Engineer: The target is the response regulatory domain of the DNA-binding transcriptional regulator NtrC from Bradyrhizobium sp.

Target sequence: SILVADDDTAIRTVLNQALSRAGYEVRLTGNAATLWRWVSQGEGDLVITDVVMPDENAFDLLPRIKKMRPNLPVIVMSAQNTFMTAIRPSERGAYEYLPKPFDLKELITIVGRAL

Starting antibody Fv: VH: EVQLQQSGTVLARPGASVKMSCEASGYTFTDNLVHWLKKRPGQGLEWIGTINYGDGDTSYNQRFKGKAKLTAVTSTSTAYMELSSLTNEDSAVYYCTRLLFELATAKILDYWGQGTTLTVSS VL: DIQMTQTTSSLSASLGDRVTISCRASQDINKFVTWYQQKPDGTVKLLIYYANKLHSGVPSRFSGSGSGTDYSLTISNLEQEDVANYFCQQSLRNSYTFGGGTKLEIK

Predicted starting complex, target first:
């Protein structure tokens, strides 16, 4: 089961379609609060989240996720990735940063490795 | 071959409503996101909204809520836009365009319809 | 909304010239800019995305550059087929906003 958070409806639709074609079960949300609720309830085997969401930045959410579920991989999609490429994902609690724009094949490859 | 075929030129009176179409062909329904854009002379394109041909799900630019209504018929791969309460400001060329699926996070529009011209005059 | 401005509405140049078309954003868009070509017959083609990445099948005489709020499309070795309207689009936020366009003509 994959939890996806992105506030762009078109991007959520595309990610759902790509991941479902690859055989994964997907849950989608547009906000960090719902993502946190799912994670805190023990849901999901992988998280894919955008950095910027209407209620909370994913980088503020990541430490809480890692503290509660240290083995849950989190992939962070980032539009502001120039700074992020200088900081390794593990130093911020993320399994991997995925800089936008990215090819959907790249996402599927990373997902396969994380699971 | 990917094609977006739009309906023909429309002449309308103020206060009327019109409905125009955008028929997609040459690709699968999993790539069904279509954007509608408005172009007036001397101005940049304005995004009106987005519709998924597959399930009819929509999102709108706030400036066009109440003006534009997007619908779709999945069996014919056709999206429709209805414009209501027409005024002279609605005279424009309207385009439908497709979001590039494989690089969707780039939010780029890789195929465009030919445009539908709407003229509103008394 | 992020406003995109192309202050030059038309441009005339000779075959073989190098031309540069500018686009300014009202705020930093972190290279999330796309350039399109609209031919006189109305067809629209994607040229450049993410400021400087050339879309597949686009001739290498097209290039893009810029950062922050200021972006440019450059056409080298201008050809007759390059007669078109060129416009930019920002893709950083969920809204889509476009520049007004720059028409390129061959004199």
């Amino acid at each position: 089961s994959i939890l996806v958070a992105d506030d762009d409806t078109a991007i959520r639709t595309v990610l759902n379609q790509a991941l479902s074609r690859a055989g994964y079960e997907v849950r989608l949300t547009g906000n960090a609060a719902t993502l946190w609720r799912w994670v805190s309830q023990g849901e999901g085997d992988l998280v894919i989240t955008d950095v910027v969401m209407p209620d909370e930045n994913a980088f503020d959410l990541l430490p809480r996720i890692k503290k509660m579920r240290p083995n849950l991989p989190v992939i962070v999609m980032s539009a502001q990735n120039t700074f992020m490429t200088a900081i390794r994902p593990s130093e911020r609690g993320a399994y991997e940063y995925l800089p936008k724009p990215f090819d959907l094949k790249e996402l599927i490859t990373i997902v396969g490795r994380a699971l | 071959e990917v094609q977006l075929q739009q309906s023909g030129t429309v002449l309308a009176r103020p206060g009327a409503s019109v409905k125009m179409s955008c028929e997609a062909s040459g690709y699968t329904f999993t790539d069904n996101l279509v954007h509608w854009l408005k172009k007036r002379p001397g101005q940049g394109l304005e995004w009106i909204g987005t519709i998924n041909y597959g399930d009819g799900d929509t999102s709108y630019n706030q400036r066009f809520k109440g003006k534009a209504k997007l619908t779709a018929v999945t069996s014919t791969s056709t999206a429709y836009m209805e414009l209501s309460s027409l005024t002279n400001e609605d005279s424009a060329v309207y385009y439908c365009t497709r979001l590039l699926f494989e690089l969707a996070t780039a939010k780029i529009l890789d195929y465009w319809g030919q445009g539908t011209t709407l003229t509103v005059s008394s | 909304d992020i406003q995109m401005t192309q202050t030059t509405s038309s441009l005339s140049a000779s075959l073989g010239d190098r031309v540069t078309i500018s686009c300014r954003a009202s705020q930093d868009i972190n290279k999330f800019v796309t350039w399109y070509q609209q031919k006189p017959d109305g067809t629209v083609k994607l040229l450049i995305y993410y400021a400087n990445k050339l879309h597949s099948g686009v001739p290498s005489r097209f290039s893009g550059s810029g950062s922050g709020t200021d972006y440019s499309l450059t056409i080298s070795n201008l050809e007759q087929e390059d007669v078109a309207n060129y416009f930019c689009q920002q893709s950083l936020r969920n809204s889509y906003t476009f520049g007004g366009g720059t028409k390129l003509e061959i004199k």

Analyst: All structures and changes in binding here are predictions, not measurements.

Engineer: Numbering each chain sequentially, what does heavy-chain L103K/A106Y with light-chain N94D do?

Analyst: In CDR-H3, L103 rests on target P101 and F102, and A106 on P101. In CDR-L3, N94 hydrogen-bonds to target D7 and touches D8. The mutant ranks higher and becomes the parent. K103 forms a salt bridge with target D103, while Y106 covers P101 and F102. These gains may outweigh D94 losing the D7 bond and sitting beside the like-charged D8, though no edit can be credited individually.

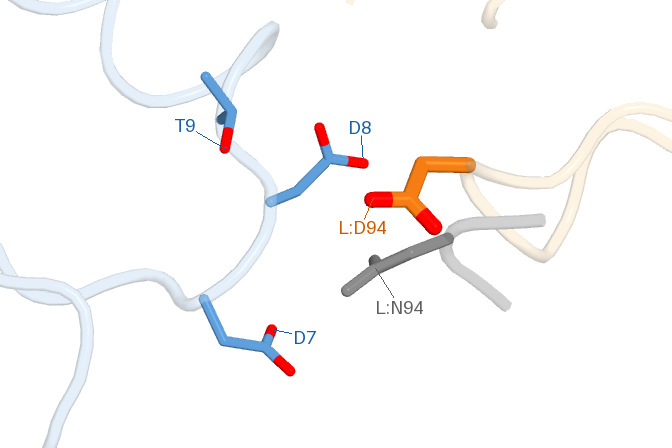
Light-chain N94D near target D7, D8 and T9, with the old side chain gray, the new one orange and target residues blue. Only one of the repeated predictions is pictured each time, with dashes for its possible hydrogen bonds; the discussion ignores those that don't recur across predictions.

Engineer: What about heavy-chain Y106K?

Analyst: The tyrosine lies against target P101 and F102. This mutant ranks far lower, and its placement is too uncertain to read contacts from. A flexible, charged lysine is probably a poor substitute for a ring on that nonpolar patch.

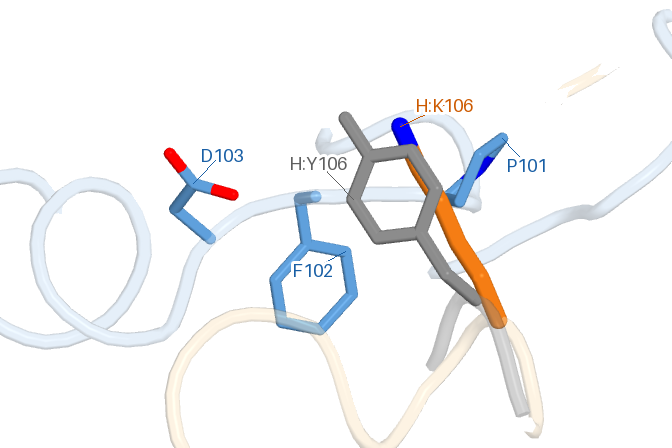
Heavy-chain Y106K laid onto the parent's pose, with target P101, F102 and D103.

Engineer: And heavy-chain A104V?

Analyst: The alanine touches only target V14. The modelled interface improves, so the edit joins the parent. Valine reaches target A10 and I11 as well, and heavy-chain T105 picks up target K100. The added methyl groups likely fill spare room against this hydrophobic helix face.

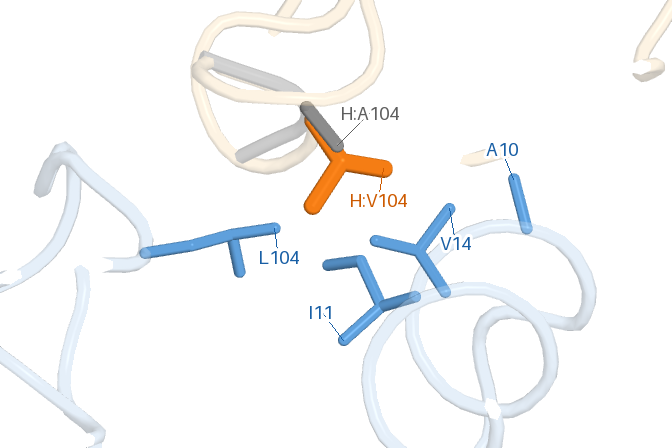
Heavy-chain A104V with target A10, I11, V14 and L104.

Engineer: How does heavy-chain L99T/E102D/V104A fare?

Analyst: L99 grazes target A10, and V104 sits against A10, I11 and V14. E102 lies along target D103 and L104, hydrogen-bonding to the backbone of L104 and K105. The combination is predicted to diminish binding. T99 has no lasting contact, D102 keeps the hydrogen bonds but stops packing against target L104, and A104 retreats to V14. Undoing the valine probably explains some of the loss.

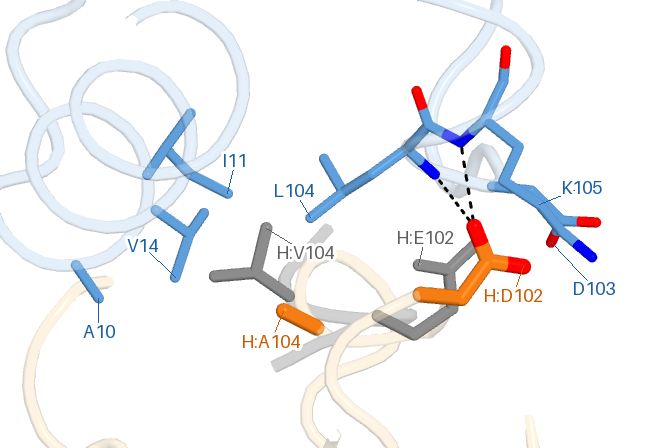
Heavy-chain E102D/V104A with target A10, I11, V14, D103, L104 and K105.

Engineer: What happens with heavy-chain Y53P/F101A/K103L?

Analyst: Y53, in CDR-H2, has no stable contact. F101 spans target V14, Q17, R21 and L104, and K103 pairs with target D103. The result is predicted to be neutral, and the parent stays. P53 makes no contact either, A101 keeps only V14, and the leucine leans on D103 without a salt bridge. New contacts, including a salt bridge from heavy-chain D31 to target R21, may compensate.

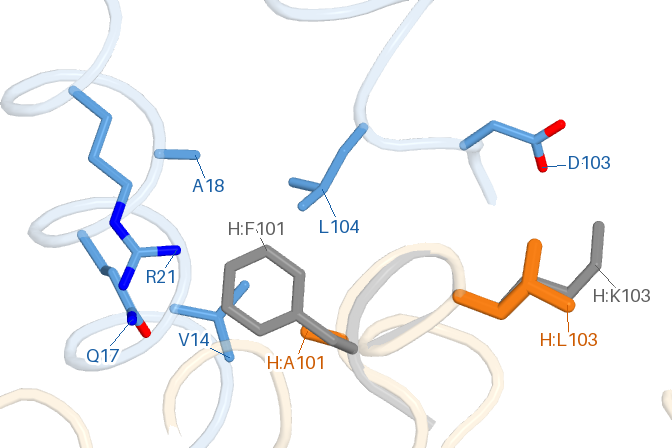
Heavy-chain F101A/K103L with target V14, Q17, A18, R21, D103 and L104.

Engineer: Suppose we pair heavy-chain F101L with light-chain F32S.

Analyst: F101 lies across target V14, Q17, R21 and L104, while F32, in CDR-L1, covers target A79, K100 and P101. The modelled interface deteriorates sharply. L101 only brushes V14 and L104, and S32 makes no lasting contact. Since the previous mutant tolerates losing the ring at 101, I suspect the light-chain edit, but it is not isolated.

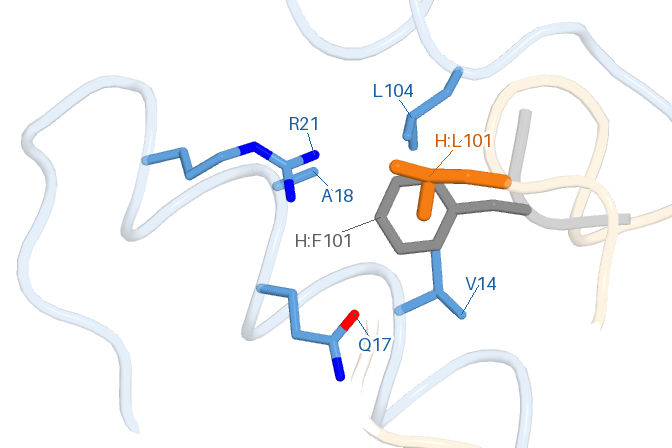
Heavy-chain F101L with target V14, Q17, A18, R21 and L104.

Engineer: What does heavy-chain E102D do alone?

Analyst: Despite the like charge, E102 packs against target D103, and also touches L104 and bonds to the backbone of L104 and K105. The edit is predicted to be deleterious. Here aspartate keeps only the backbone-to-backbone bond with L104. Being one methylene shorter, it probably fits less snugly along this stretch.

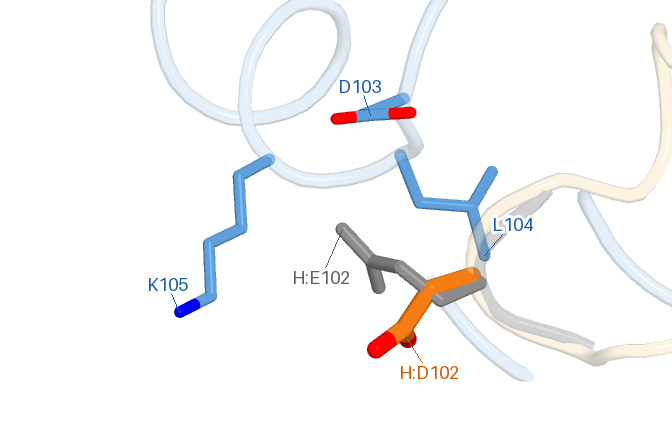
Heavy-chain E102D with target D103, L104 and K105.

Engineer: And heavy-chain V104L with light-chain F32R?

Analyst: V104 nestles against target A10, I11 and V14, and F32 against A79, K100 and P101. The pair ranks much lower. Leucine trades A10 for target L104, while arginine bonds to the K100 backbone but loses the ring's packing. Heavy-chain E102 also sheds contacts. Crowding at 104, the missing ring, or both could be responsible.

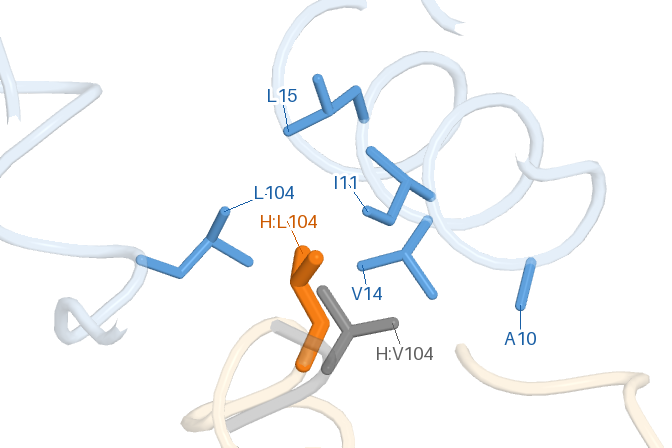
Heavy-chain V104L with target A10, I11, V14, L15 and L104.

Engineer: Where does heavy-chain Y106R with light-chain D94E land?

Analyst: Y106 covers target P101 and F102, and D94 touches the like-charged target D8. This mutant is predicted to diminish binding greatly. R106 keeps P101 and gains a salt bridge with target D103, but leaves F102. E94 adds hydrogen bonds to target T9 while staying near D8. Together with Y106K, this suggests that new polar contacts cannot replace the aromatic packing, although D94E may contribute to the loss.

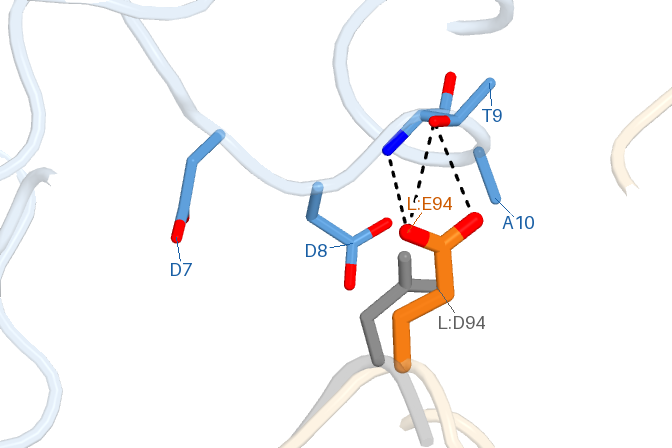
Light-chain D94E with target D7, D8, T9 and A10.

Engineer: What about heavy-chain F101V with light-chain F32V/Y50R?

Analyst: These are all aromatic contacts: F101 with target V14, Q17, R21 and L104, F32 with A79, K100 and P101, and Y50, in CDR-L2, with P101. The mutant ranks lower. V101 skims V14 and L104, V32 holds only P101, and R50 scarcely reaches Q80 and P101. Rings stack well on proline, so thinner cover around P101 is a plausible cause.

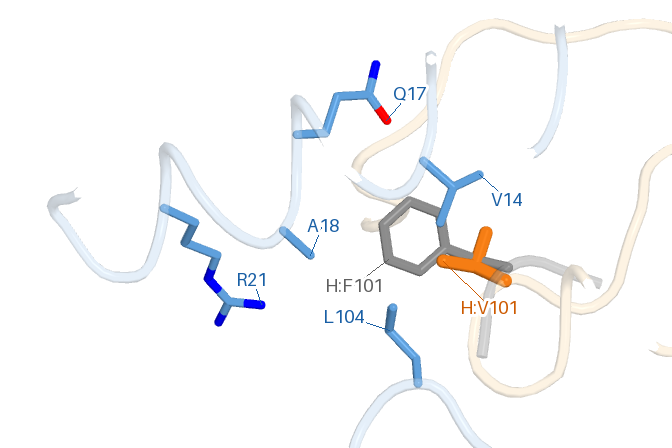
Heavy-chain F101V with target V14, Q17, A18, R21 and L104.

Engineer: And heavy-chain F101A by itself?

Analyst: That removes the ring touching target V14, Q17, R21 and L104. The ranking is essentially unchanged, and the parent keeps F101. Alanine touches only V14, so the other contacts apparently add little. That points toward the light-chain edits in the F101L and F101V mutants, without clearing leucine or valine at 101.

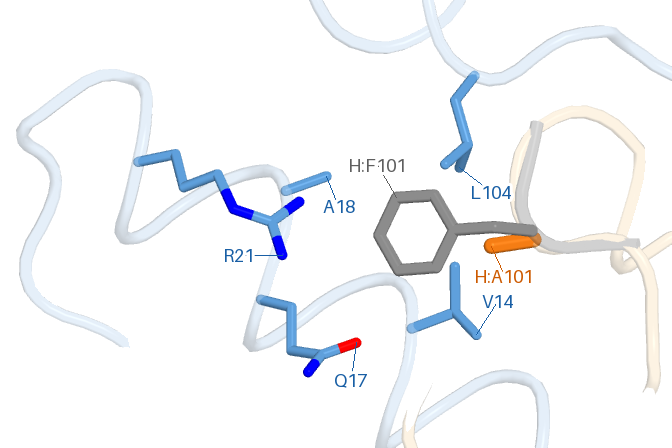
Heavy-chain F101A with target V14, Q17, A18, R21 and L104.

Engineer: What comes of heavy-chain D55N/L99M?

Analyst: D55, in CDR-H2, has no settled contact, and L99 just grazes target A10. The pair is predicted to boost binding and is carried forward. The backbone of N55 hydrogen-bonds to target Q17, while M99 makes no stable contact. Removing a charge may help the loop settle, but the contacts explain little and the edits are not separated.

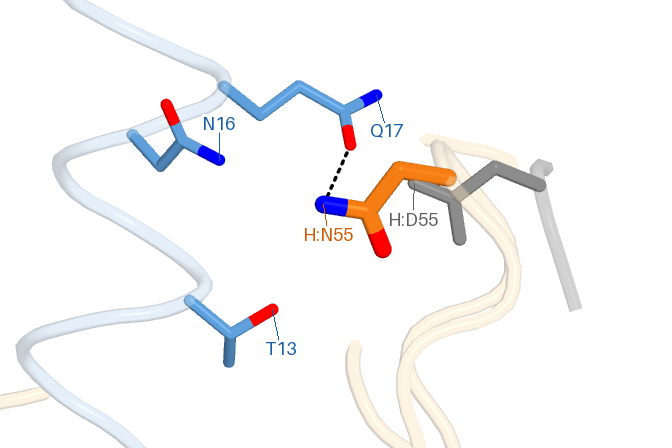
Heavy-chain D55N, with the old binder laid onto the new pose, near target T13, N16 and Q17.

Engineer: How about heavy-chain V104L with light-chain F32I?

Analyst: V104 still contacts target A10, I11 and V14, and F32 still contacts A79, K100 and P101. The mutant is predicted to be strongly deleterious. No reliable pose emerges, so contacts cannot explain it. Keeping both positions hydrophobic seems insufficient, which suggests shape matters at one or both.

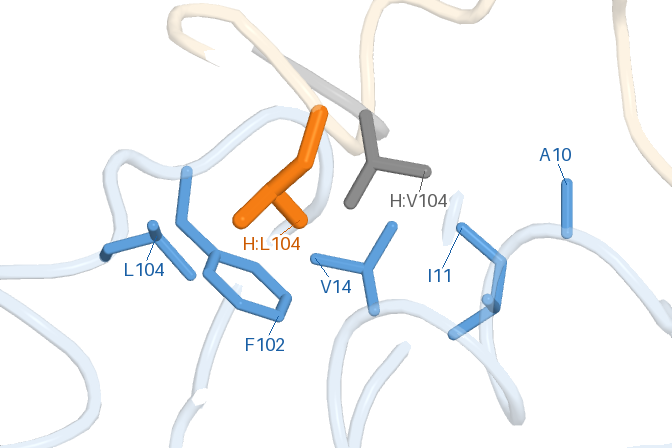
Heavy-chain V104L with target A10, I11, V14, F102 and L104.

Engineer: What does heavy-chain N52F with light-chain S95K do?

Analyst: N52, in CDR-H2, touches target T13 and hydrogen-bonds to its side chain and backbone. S95 has no regular contact. The mutant ranks about level with the parent and is not kept. F52 lies against target A10, T13 and V14, while K95 stays unengaged. Nonpolar packing may roughly repay the lost hydrogen bonds.

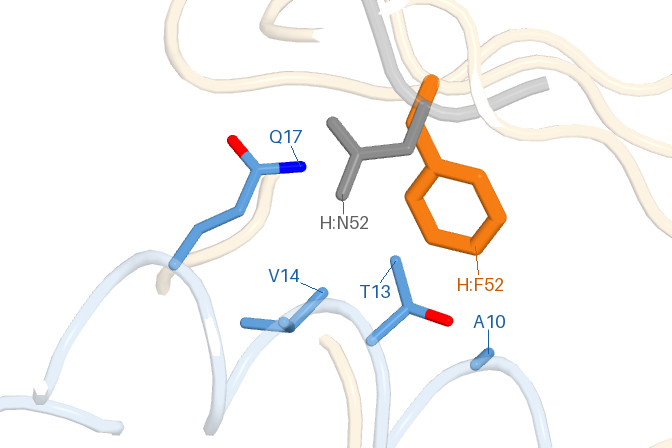
Heavy-chain N52F with target A10, T13, V14 and Q17.

Engineer: And heavy-chain N32Y/N52F/E102D?

Analyst: N32, in CDR-H1, makes no consistent contact, N52 bonds to target T13, and E102 runs along target D103, L104 and K105. The modelled interface deteriorates. Y32 finds no partner, and F52 again covers A10, T13 and V14. D102 retains hydrogen bonds but loses its packing, making it the likeliest cause given its result alone.

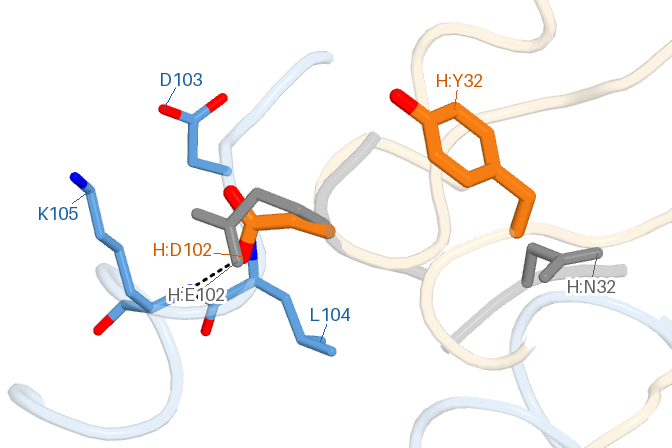
Heavy-chain N32Y/E102D, with target D103, L104 and K105.

Engineer: What about heavy-chain N52F/F101A/E102D?

Analyst: In this parent, N52 bonds to target T13, F101 touches V14 and Q17, and E102 lies along D103, L104 and K105. The combination is predicted to be neutral, so the parent stands. F52 covers T13, V14 and Q17, A101 keeps V14, and D102 again loses packing. Heavy-chain K103 and Y106 gain contacts with target D103. Those gains, or F52 taking over Q17, may offset the aspartate's usual cost.

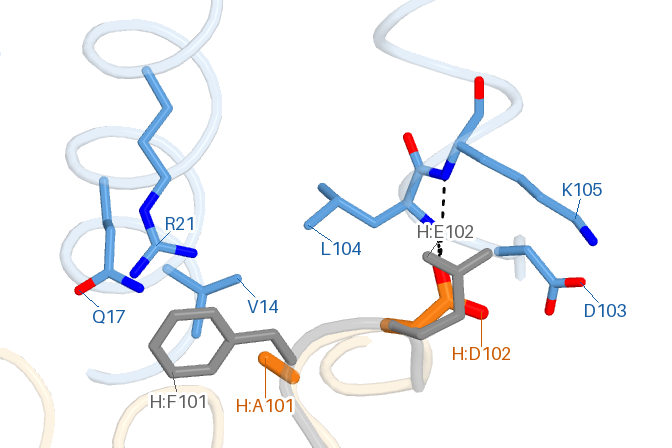
Heavy-chain F101A/E102D with target V14, Q17, R21, D103, L104 and K105.

Engineer: Which design is best overall?

Analyst: The one carrying heavy-chain D55N/L99M/L103K/A104V/A106Y and light-chain N94D. It ranks far higher than the start, and its interface is predicted with confidence.

Final sequence: VH: EVQLQQSGTVLARPGASVKMSCEASGYTFTDNLVHWLKKRPGQGLEWIGTINYGNGDTSYNQRFKGKAKLTAVTSTSTAYMELSSLTNEDSAVYYCTRMLFEKVTYKILDYWGQGTTLTVSS VL: DIQMTQTTSSLSASLGDRVTISCRASQDINKFVTWYQQKPDGTVKLLIYYANKLHSGVPSRFSGSGSGTDYSLTISNLEQEDVANYFCQQSLRDSYTFGGGTKLEIK

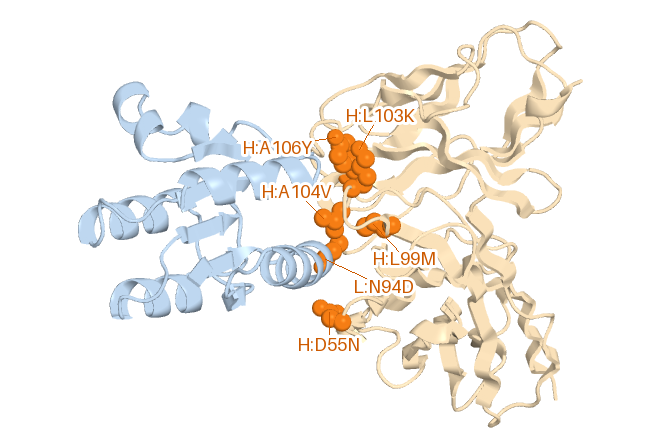
The whole final complex, with the target pale blue, the binder pale orange and side chains that differ from the start as orange spheres.

Engineer: So what does this target want from a binder?

Analyst: The predictions favor close nonpolar packing on two patches. Target A10, I11 and V14 suit a compact branched side chain, with valine preferred to alanine at heavy-chain 104. The target loop around P101 and F102 suits aromatic rings at heavy-chain 106 and probably light-chain 32 and 50, with heavy-chain T105 bonding to the F102 backbone.

Around these patches, glutamate is generally favored at heavy-chain 102, along target D103 to K105. Heavy-chain D31, K103 and K107 form modelled salt bridges with target R21, D103 and D8, respectively, though their separate value is not established. Heavy-chain 101 tolerates alanine, and heavy-chain 52 appears to accept asparagine or phenylalanine.

The predictions argue against a positive charge replacing the ring at heavy-chain 106, and usually against shortening heavy-chain E102. Removing light-chain F32 or enlarging heavy-chain V104 to leucine also looks risky, though both appear only in combinations.